# Nanobody mutations against a putative bacterial pterin-4-alpha-carbinolamine dehydratase

The starting design was a nanobody (VHH) with no reliably predicted position on its target, a putative bacterial pterin-4-alpha-carbinolamine dehydratase. All structures and effects on binding described here were computed, not measured.

Target: MSQLLTDGEIDAALAELPHWHRAGRSLVRTIEAPTFPDAIALVDRVAVVAEEANHHPDIDIRWRKVTFALSTHSAGGITESDPALARRIDEEARHSGP

Starting design: QVQLVETGGGLVQTGGSLRLSCKASGRTSNIITVGWFRQAPGKERDFVAKIWWSFNITTYADSVKGRFTISRDNASNMVYLLMNNLKPEDTAVYYCAAVVLGGGGLSSDSDYNYWGQGTQVTVSS

The predicted pose of the binder on its target:
């Protein structure tokens, strides 16, 4: 059975994830890419990471803005897997440069 | 696949100290957290402490706060539980366990998927 993080654990994880915030039962980050093709490329890189991790974000793409929302649906909230995937997404976001 | 082996259990007097060790091997790069649990005879398994593999986060059960310290050694894939000021009620089999990214998917897969065989801790009066 998946274990939900306590509010204190979520706060501690977010202190190490400065680009992310809590929204309800999810951790959320929006990334603005330089162009629409760059936004799509970011999504493609994140898709590979998510598949390897067998843990997948909700993804919303509005032109150059990509919003990732992380939750563990089977647990009904945020588990240790969510901050772990957030860190992996941050790594891929750093590769979106020239 | 992760394998966990506990060592360091034994007999100790009330007020004494012990350090448990948990060696992780196998595909350790996907470990998210390692936790210690304990089970006294006839009781359910209780959470003791956990440490995150990549974050600077530790969490303790209220019953052990201030007495127990969990730590890890990044280079050796070791997790330690230093137990100070031991009490008879700390007597139990202690297990280390791991949550592994990708061990799970959508249904309960973020739970502790891998468990050691346990090490006995006995605290005498």

Residues are numbered sequentially along each chain, not by an antibody scheme. Each mutant was made from, and compared with, the baseline, meaning the best design up to that point.

Mutant 1. Ser54→Asp + Ser110→Gln was favored by the calculation and became the baseline. The nanobody now had a defined pose, with the backbone of Asp54 in CDR2 hydrogen-bonding to target Arg87. Gln110 in CDR3 made no consistent contact. An acidic residue plausibly suited the arginine's surroundings, but neither mutation was tested alone.

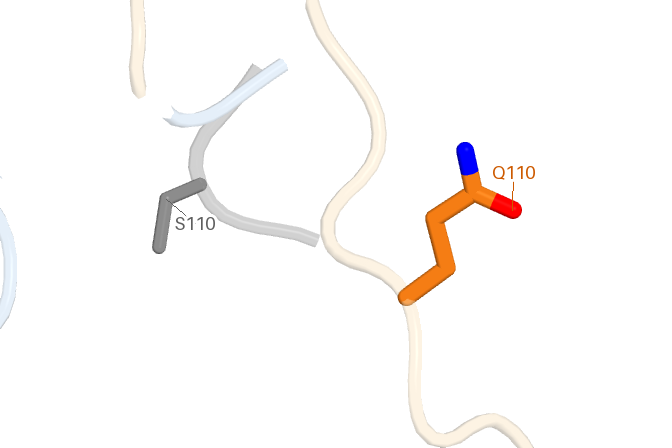
Ser110→Gln, with no target residue near enough to draw; close-ups show old side chains in gray, new ones in orange and target residues in blue. Here and below, any dashes link polar atoms that lie close in one sampled model; the discussion ignores those that don't recur across predictions.

Mutant 2. With Phe55→Tyr + Ile57→Phe + Leu101→Arg + Tyr112→Phe, predicted binding was far weaker, and the mutant was dropped. No reliable pose remained. In CDR2, Phe55 had nestled among target Ala13, Glu16, Leu17, Pro83 and Arg87, and Ile57 had covered Ala12 and Ala13. In CDR3, Leu101 had rested on target Ala53 and Ser81, while Tyr112 only grazed Met1. Added bulk or polarity probably disrupted these largely nonpolar contacts.

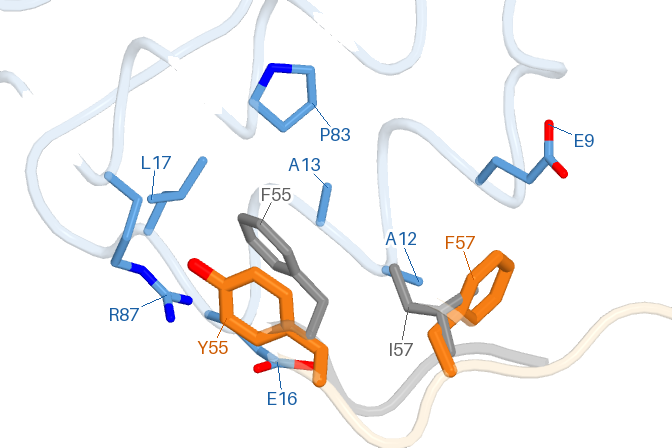
Phe55→Tyr + Ile57→Phe overlaid on the baseline pose, near target Ala12, Ala13, Glu16, Leu17, Pro83 and Arg87.

Mutant 3. Gly105→Val left computed binding essentially unchanged and was not kept. Both residues at this CDR3 position only brushed target Asn54, so the added hydrophobic surface apparently found little to cover.

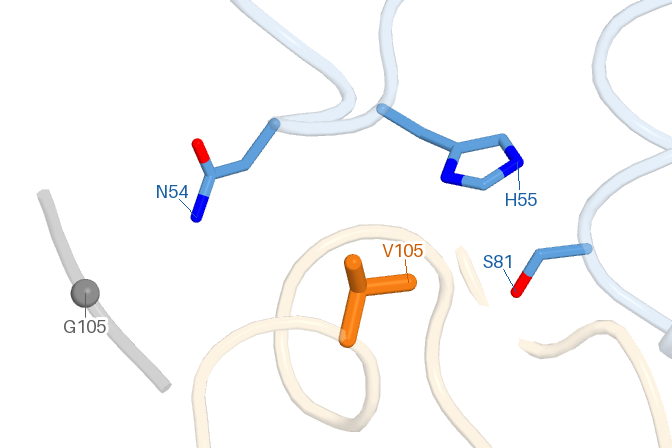
Gly105→Val near target Asn54, His55 and Ser81.

Mutant 4. Thr33→Ser was predicted to boost binding and joined the baseline. In CDR1, threonine had both hydrogen-bonded to target Glu80 and pressed against it, whereas serine kept just the bond. The hydroxyl seemed to be what mattered, and losing the methyl may have eased crowding.

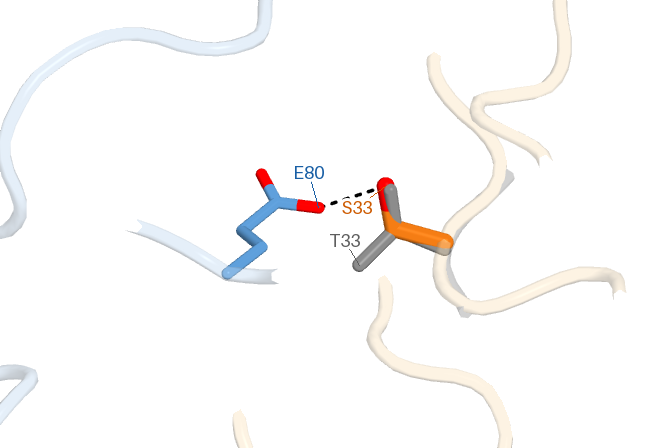
Thr33→Ser beside target Glu80.

Mutant 5. Asp109→Glu + Gln110→Ser made no real difference to predicted affinity, so the baseline stood. The old CDR3 residues had only skimmed the target's N-terminus, and the new ones made no lasting contact, suggesting that little depended on either.

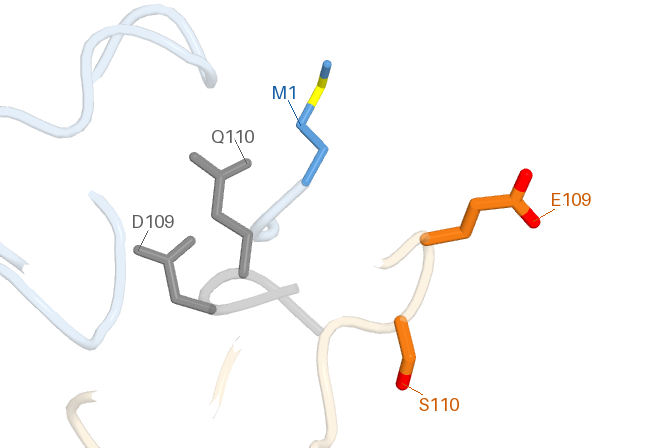
Asp109→Glu + Gln110→Ser near target Met1.

Mutant 6. Asn30→Ser + Trp52→Leu + Leu101→Pro + Gln110→Gly was strongly disfavored by the calculation and discarded. The pose became uncertain. Trp52 in CDR2 had spanned target Leu5, Ala13, Glu80 and Pro83, and Leu101 had lain against Ala53, Ser81 and Ala84. Shrinking these hydrophobic side chains was the likelier cause, since the binder's Asn30 and Gln110 had been marginal contacts.

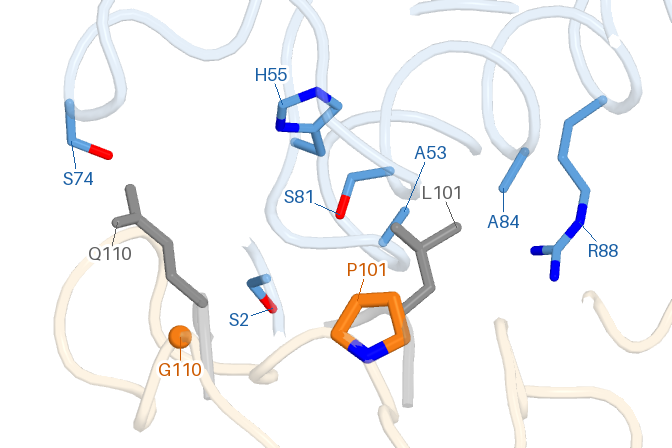
Leu101→Pro + Gln110→Gly overlaid on the baseline pose, with target Ser2, Ala53, His55, Ser81 and Ala84.

Mutant 7. Computed binding went down sharply with Ser33→Pro + Ile57→Leu, which was set aside. The nanobody could no longer be placed reliably. Proline lacked the hydroxyl that had bonded to target Glu80 and may have distorted CDR1. Leucine's different branching may also have fitted target Ala12 and Ala13 less well.

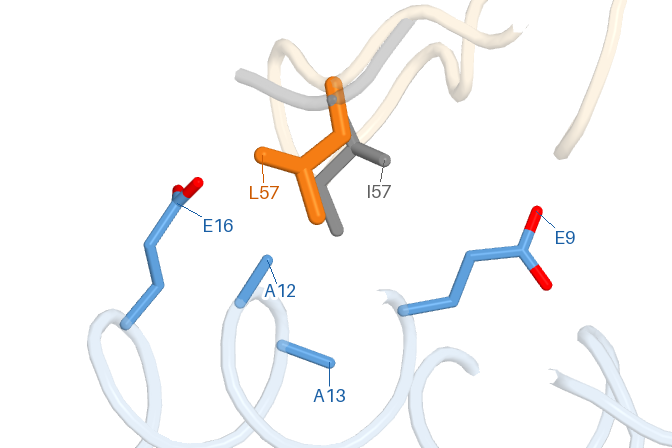
Ile57→Leu overlaid on the baseline pose, near target Glu9, Ala12, Ala13 and Glu16.

Mutant 8. Ser29→Tyr + Asn30→Phe gave higher predicted affinity and was carried forward. Both old CDR1 residues had merely grazed target Arg88. Tyr29 lay against that arginine, bonded to it through the binder backbone and also hydrogen-bonded to target Glu91, while Phe30 covered target Glu52 and Ala53. Elsewhere, the binder's Asp54 gained a salt bridge to Arg88 and packing against Arg87, and its Ile32 reached Ser81. These gains apparently outweighed the lost bonds from binder Lys50 and Thr59 to target Glu9, and Trp52's lost contact with Ala13.

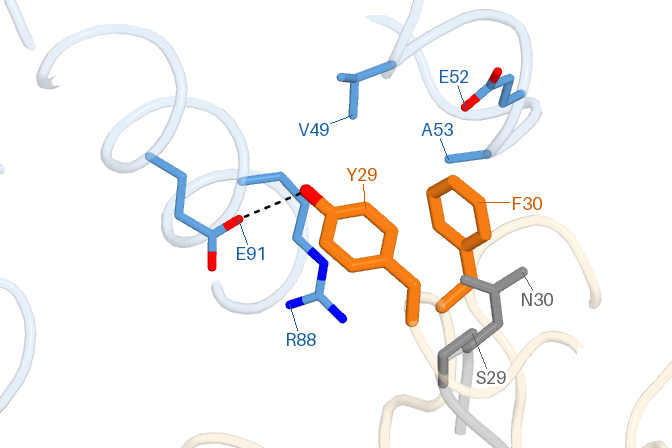
Ser29→Tyr + Asn30→Phe with target Val49, Glu52, Ala53, Arg88 and Glu91.

Mutant 9. Phe30→Ile + Ser107→Trp was predicted to diminish binding greatly and was not adopted. Ile30 gave up the ring's contact with target Glu52 and Ala53 and only brushed Arg88. The binder's Tyr29 also lost its bond to Glu91, and Leu101 left Ala84. Trp107 in CDR3 found no steady partner, where serine had grazed target Met1. The missing ring was a plausible cause, though the tryptophan may have contributed.

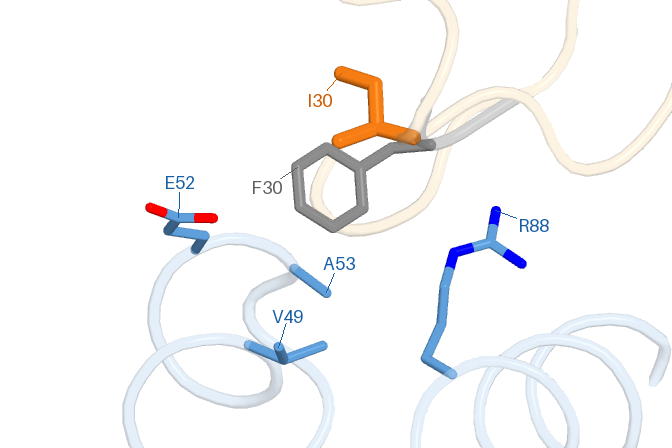
Phe30→Ile with target Val49, Glu52, Ala53 and Arg88.

Mutant 10. Predicted binding was weaker with Tyr29→Asp, so tyrosine stayed. Despite its complementary charge, aspartate scarcely reached target Arg88 and made no bond to Glu91. The binder's Phe30 picked up contact with Arg88, but its Asp54 lost the salt bridge there and the packing against Arg87, and Leu101 left Ala84. The site seemed to reward a ring lying along the arginine more than another negative charge.

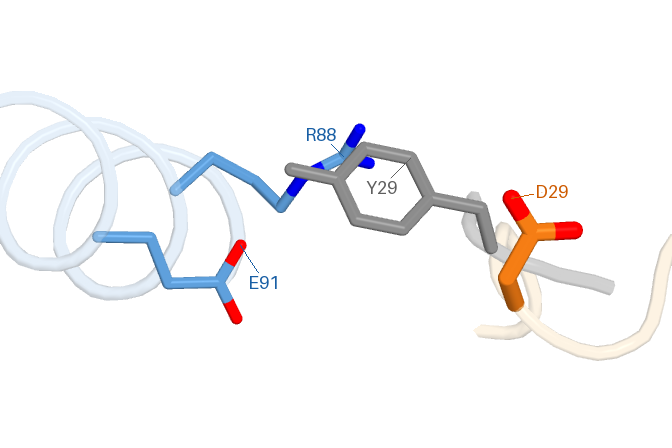
Tyr29→Asp with target Arg88 and Glu91.

Mutant 11. Phe55→Tyr lowered predicted affinity drastically and was rejected. One added hydroxyl was enough to leave the pose unresolved. The pocket formed by target Ala13, Glu16, Leu17, Pro83 and Arg87 probably had no room or bonding partner for it. This mutation could by itself have accounted for mutant 2.

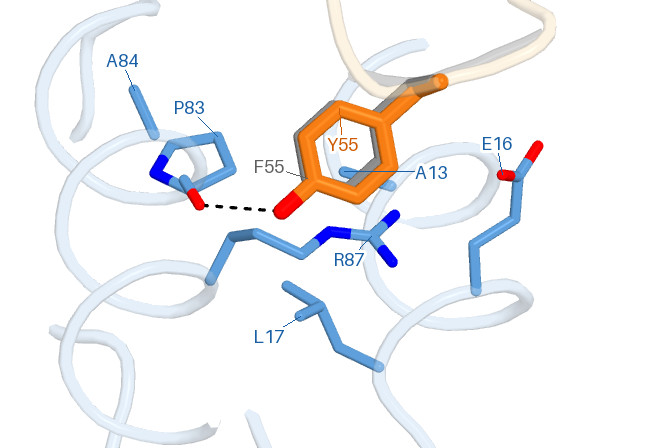
Phe55→Tyr with target Ala13, Glu16, Leu17, Pro83, Ala84 and Arg87.

Mutant 12. The calculation heavily disfavored Phe30→Met + Ile57→Asn, and the baseline was retained. Met30 still touched target Glu52 but no longer Ala53. Asn57 traded packing against target Ala12 and Ala13 for a hydrogen bond to the Glu9 backbone. The binder's Leu101 gained contact with Arg88, while Tyr29 lost Glu91. The new contacts apparently could not replace the nonpolar coverage.

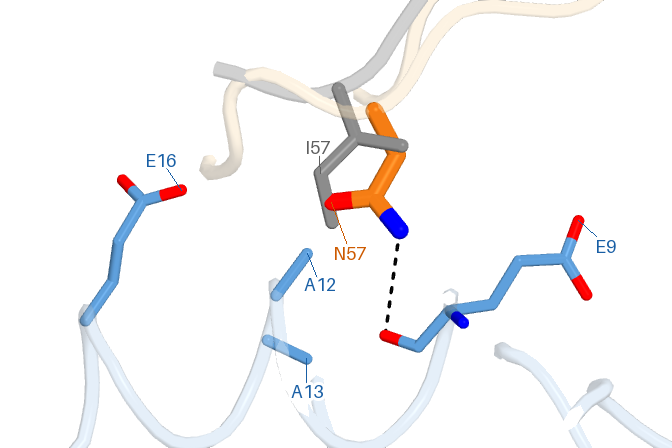
Ile57→Asn with target Glu9, Ala12, Ala13 and Glu16.

Mutant 13. Computed binding went up with Asn56→Arg + Gly104→Ser + Leu106→Ser + Asp111→Pro, and all were kept. Arg56 in CDR2 preserved asparagine's packing and backbone hydrogen bond with target Glu16. In CDR3, Ser104 made no stable contact, Ser106 lost leucine's light touch on the target's N-terminus, Pro111 grazed Met1, and Leu101 left Ala84. A positive charge near Glu16 may have helped, but the contacts did not explain the gain.

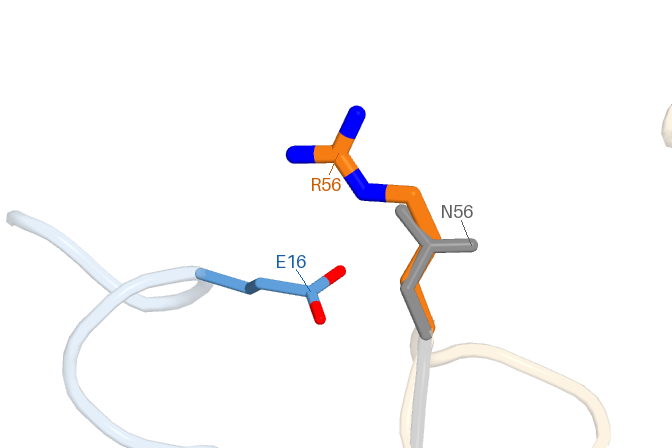
Asn56→Arg beside target Glu16.

Mutant 14. Gly102→Thr + Gly105→Arg gave weaker predicted binding and was not retained. Gly102 in CDR3 had made a backbone-to-backbone hydrogen bond with target Ala53, whereas threonine only skimmed Glu52, Ala53 and Asn54. Arg105 gained just a slight touch on target Asn54, and the binder's Arg27 lost its bond to the Glu52 backbone. Replacing flexible glycines may have shifted the loop, with nothing substantial gained in return.

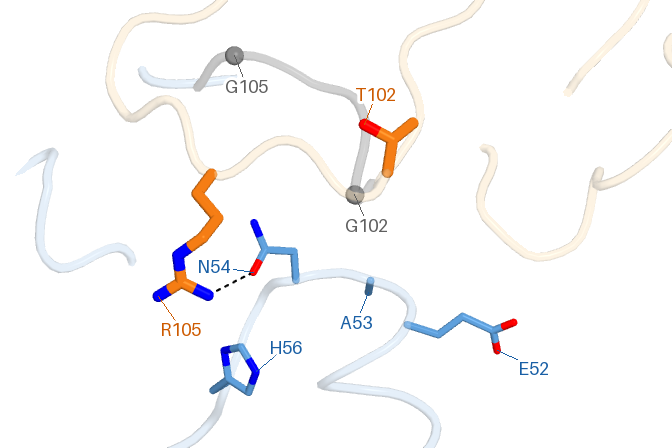
Gly102→Thr + Gly105→Arg with target Glu52, Ala53, Asn54 and His56.

Mutant 15. For Phe55→Ile, predicted affinity was much lower, and phenylalanine stayed. No dependable pose was found. Isoleucine was nonpolar but shorter and branched, so it probably could not fill the pocket between target Leu17 and Pro83. Together with the tyrosine result, this suggested a strict requirement for shape.

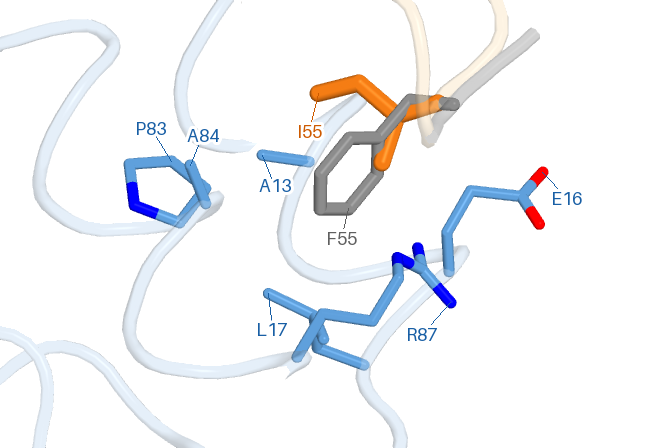
Phe55→Ile with target Ala13, Glu16, Leu17, Pro83, Ala84 and Arg87.

Mutant 16. Val100→Arg made predicted binding stronger and entered the baseline. Valine at this CDR3 position had made no steady contact, but arginine hydrogen-bonded to the backbone of target Glu52 and Ala53. These residues end a helix, where exposed carbonyls tend to suit a positive donor. The binder's Leu101 also reached target His55. Arg27 and Gly102 lost their bonds to the same stretch of target backbone, so Arg100 appeared to take over their role.

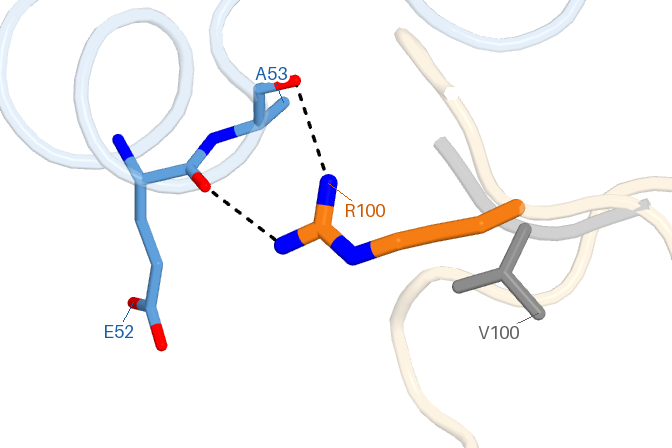
Val100→Arg with target Glu52 and Ala53.

Mutant 16 was the best design overall, with a confidently modelled interface and far stronger predicted binding than the start. It carried Ser29→Tyr + Asn30→Phe + Thr33→Ser + Ser54→Asp + Asn56→Arg + Val100→Arg + Gly104→Ser + Leu106→Ser + Ser110→Gln + Asp111→Pro.

Final design: QVQLVETGGGLVQTGGSLRLSCKASGRTYFIISVGWFRQAPGKERDFVAKIWWDFRITTYADSVKGRFTISRDNASNMVYLLMNNLKPEDTAVYYCAAVRLGGSGSSSDQPYNYWGQGTQVTVSS

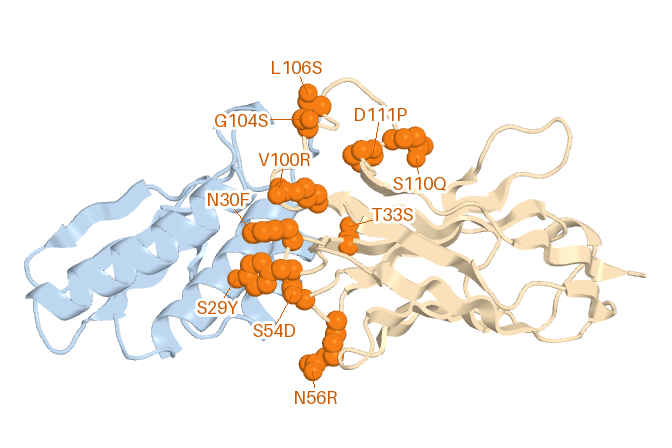
The final complex, with the target in pale blue, the binder in pale orange and side chains that differ from the start as orange spheres.

On this mostly helical site, the predictions favored a closely fitted hydrophobic core: binder Phe55 in the pocket by target Leu17 and Pro83, supported by Trp52, Ile57 and Leu101. The last three were only changed alongside other mutations, so their individual importance was less certain. In CDR1, aromatic rings were favored at 29, along target Arg88, and at 30, over target Glu52 and Ala53.

Around that core, the favored designs placed a small hydroxyl at binder position 33 for target Glu80, an acid at 54 for target Arg87 and Arg88, and arginine at 100 for the target's helix end. Salt bridges from binder Arg27 to target Glu52 and from binder Lys50 to target Glu80 added to the final interface, while binder positions 109 and 110 seemed to matter little. The predictions argued against replacing Phe55, even conservatively, against swapping Tyr29 for an acid and, more tentatively, against losing the ring at 30, putting proline at 33 or 101, or adding a side chain at Gly102.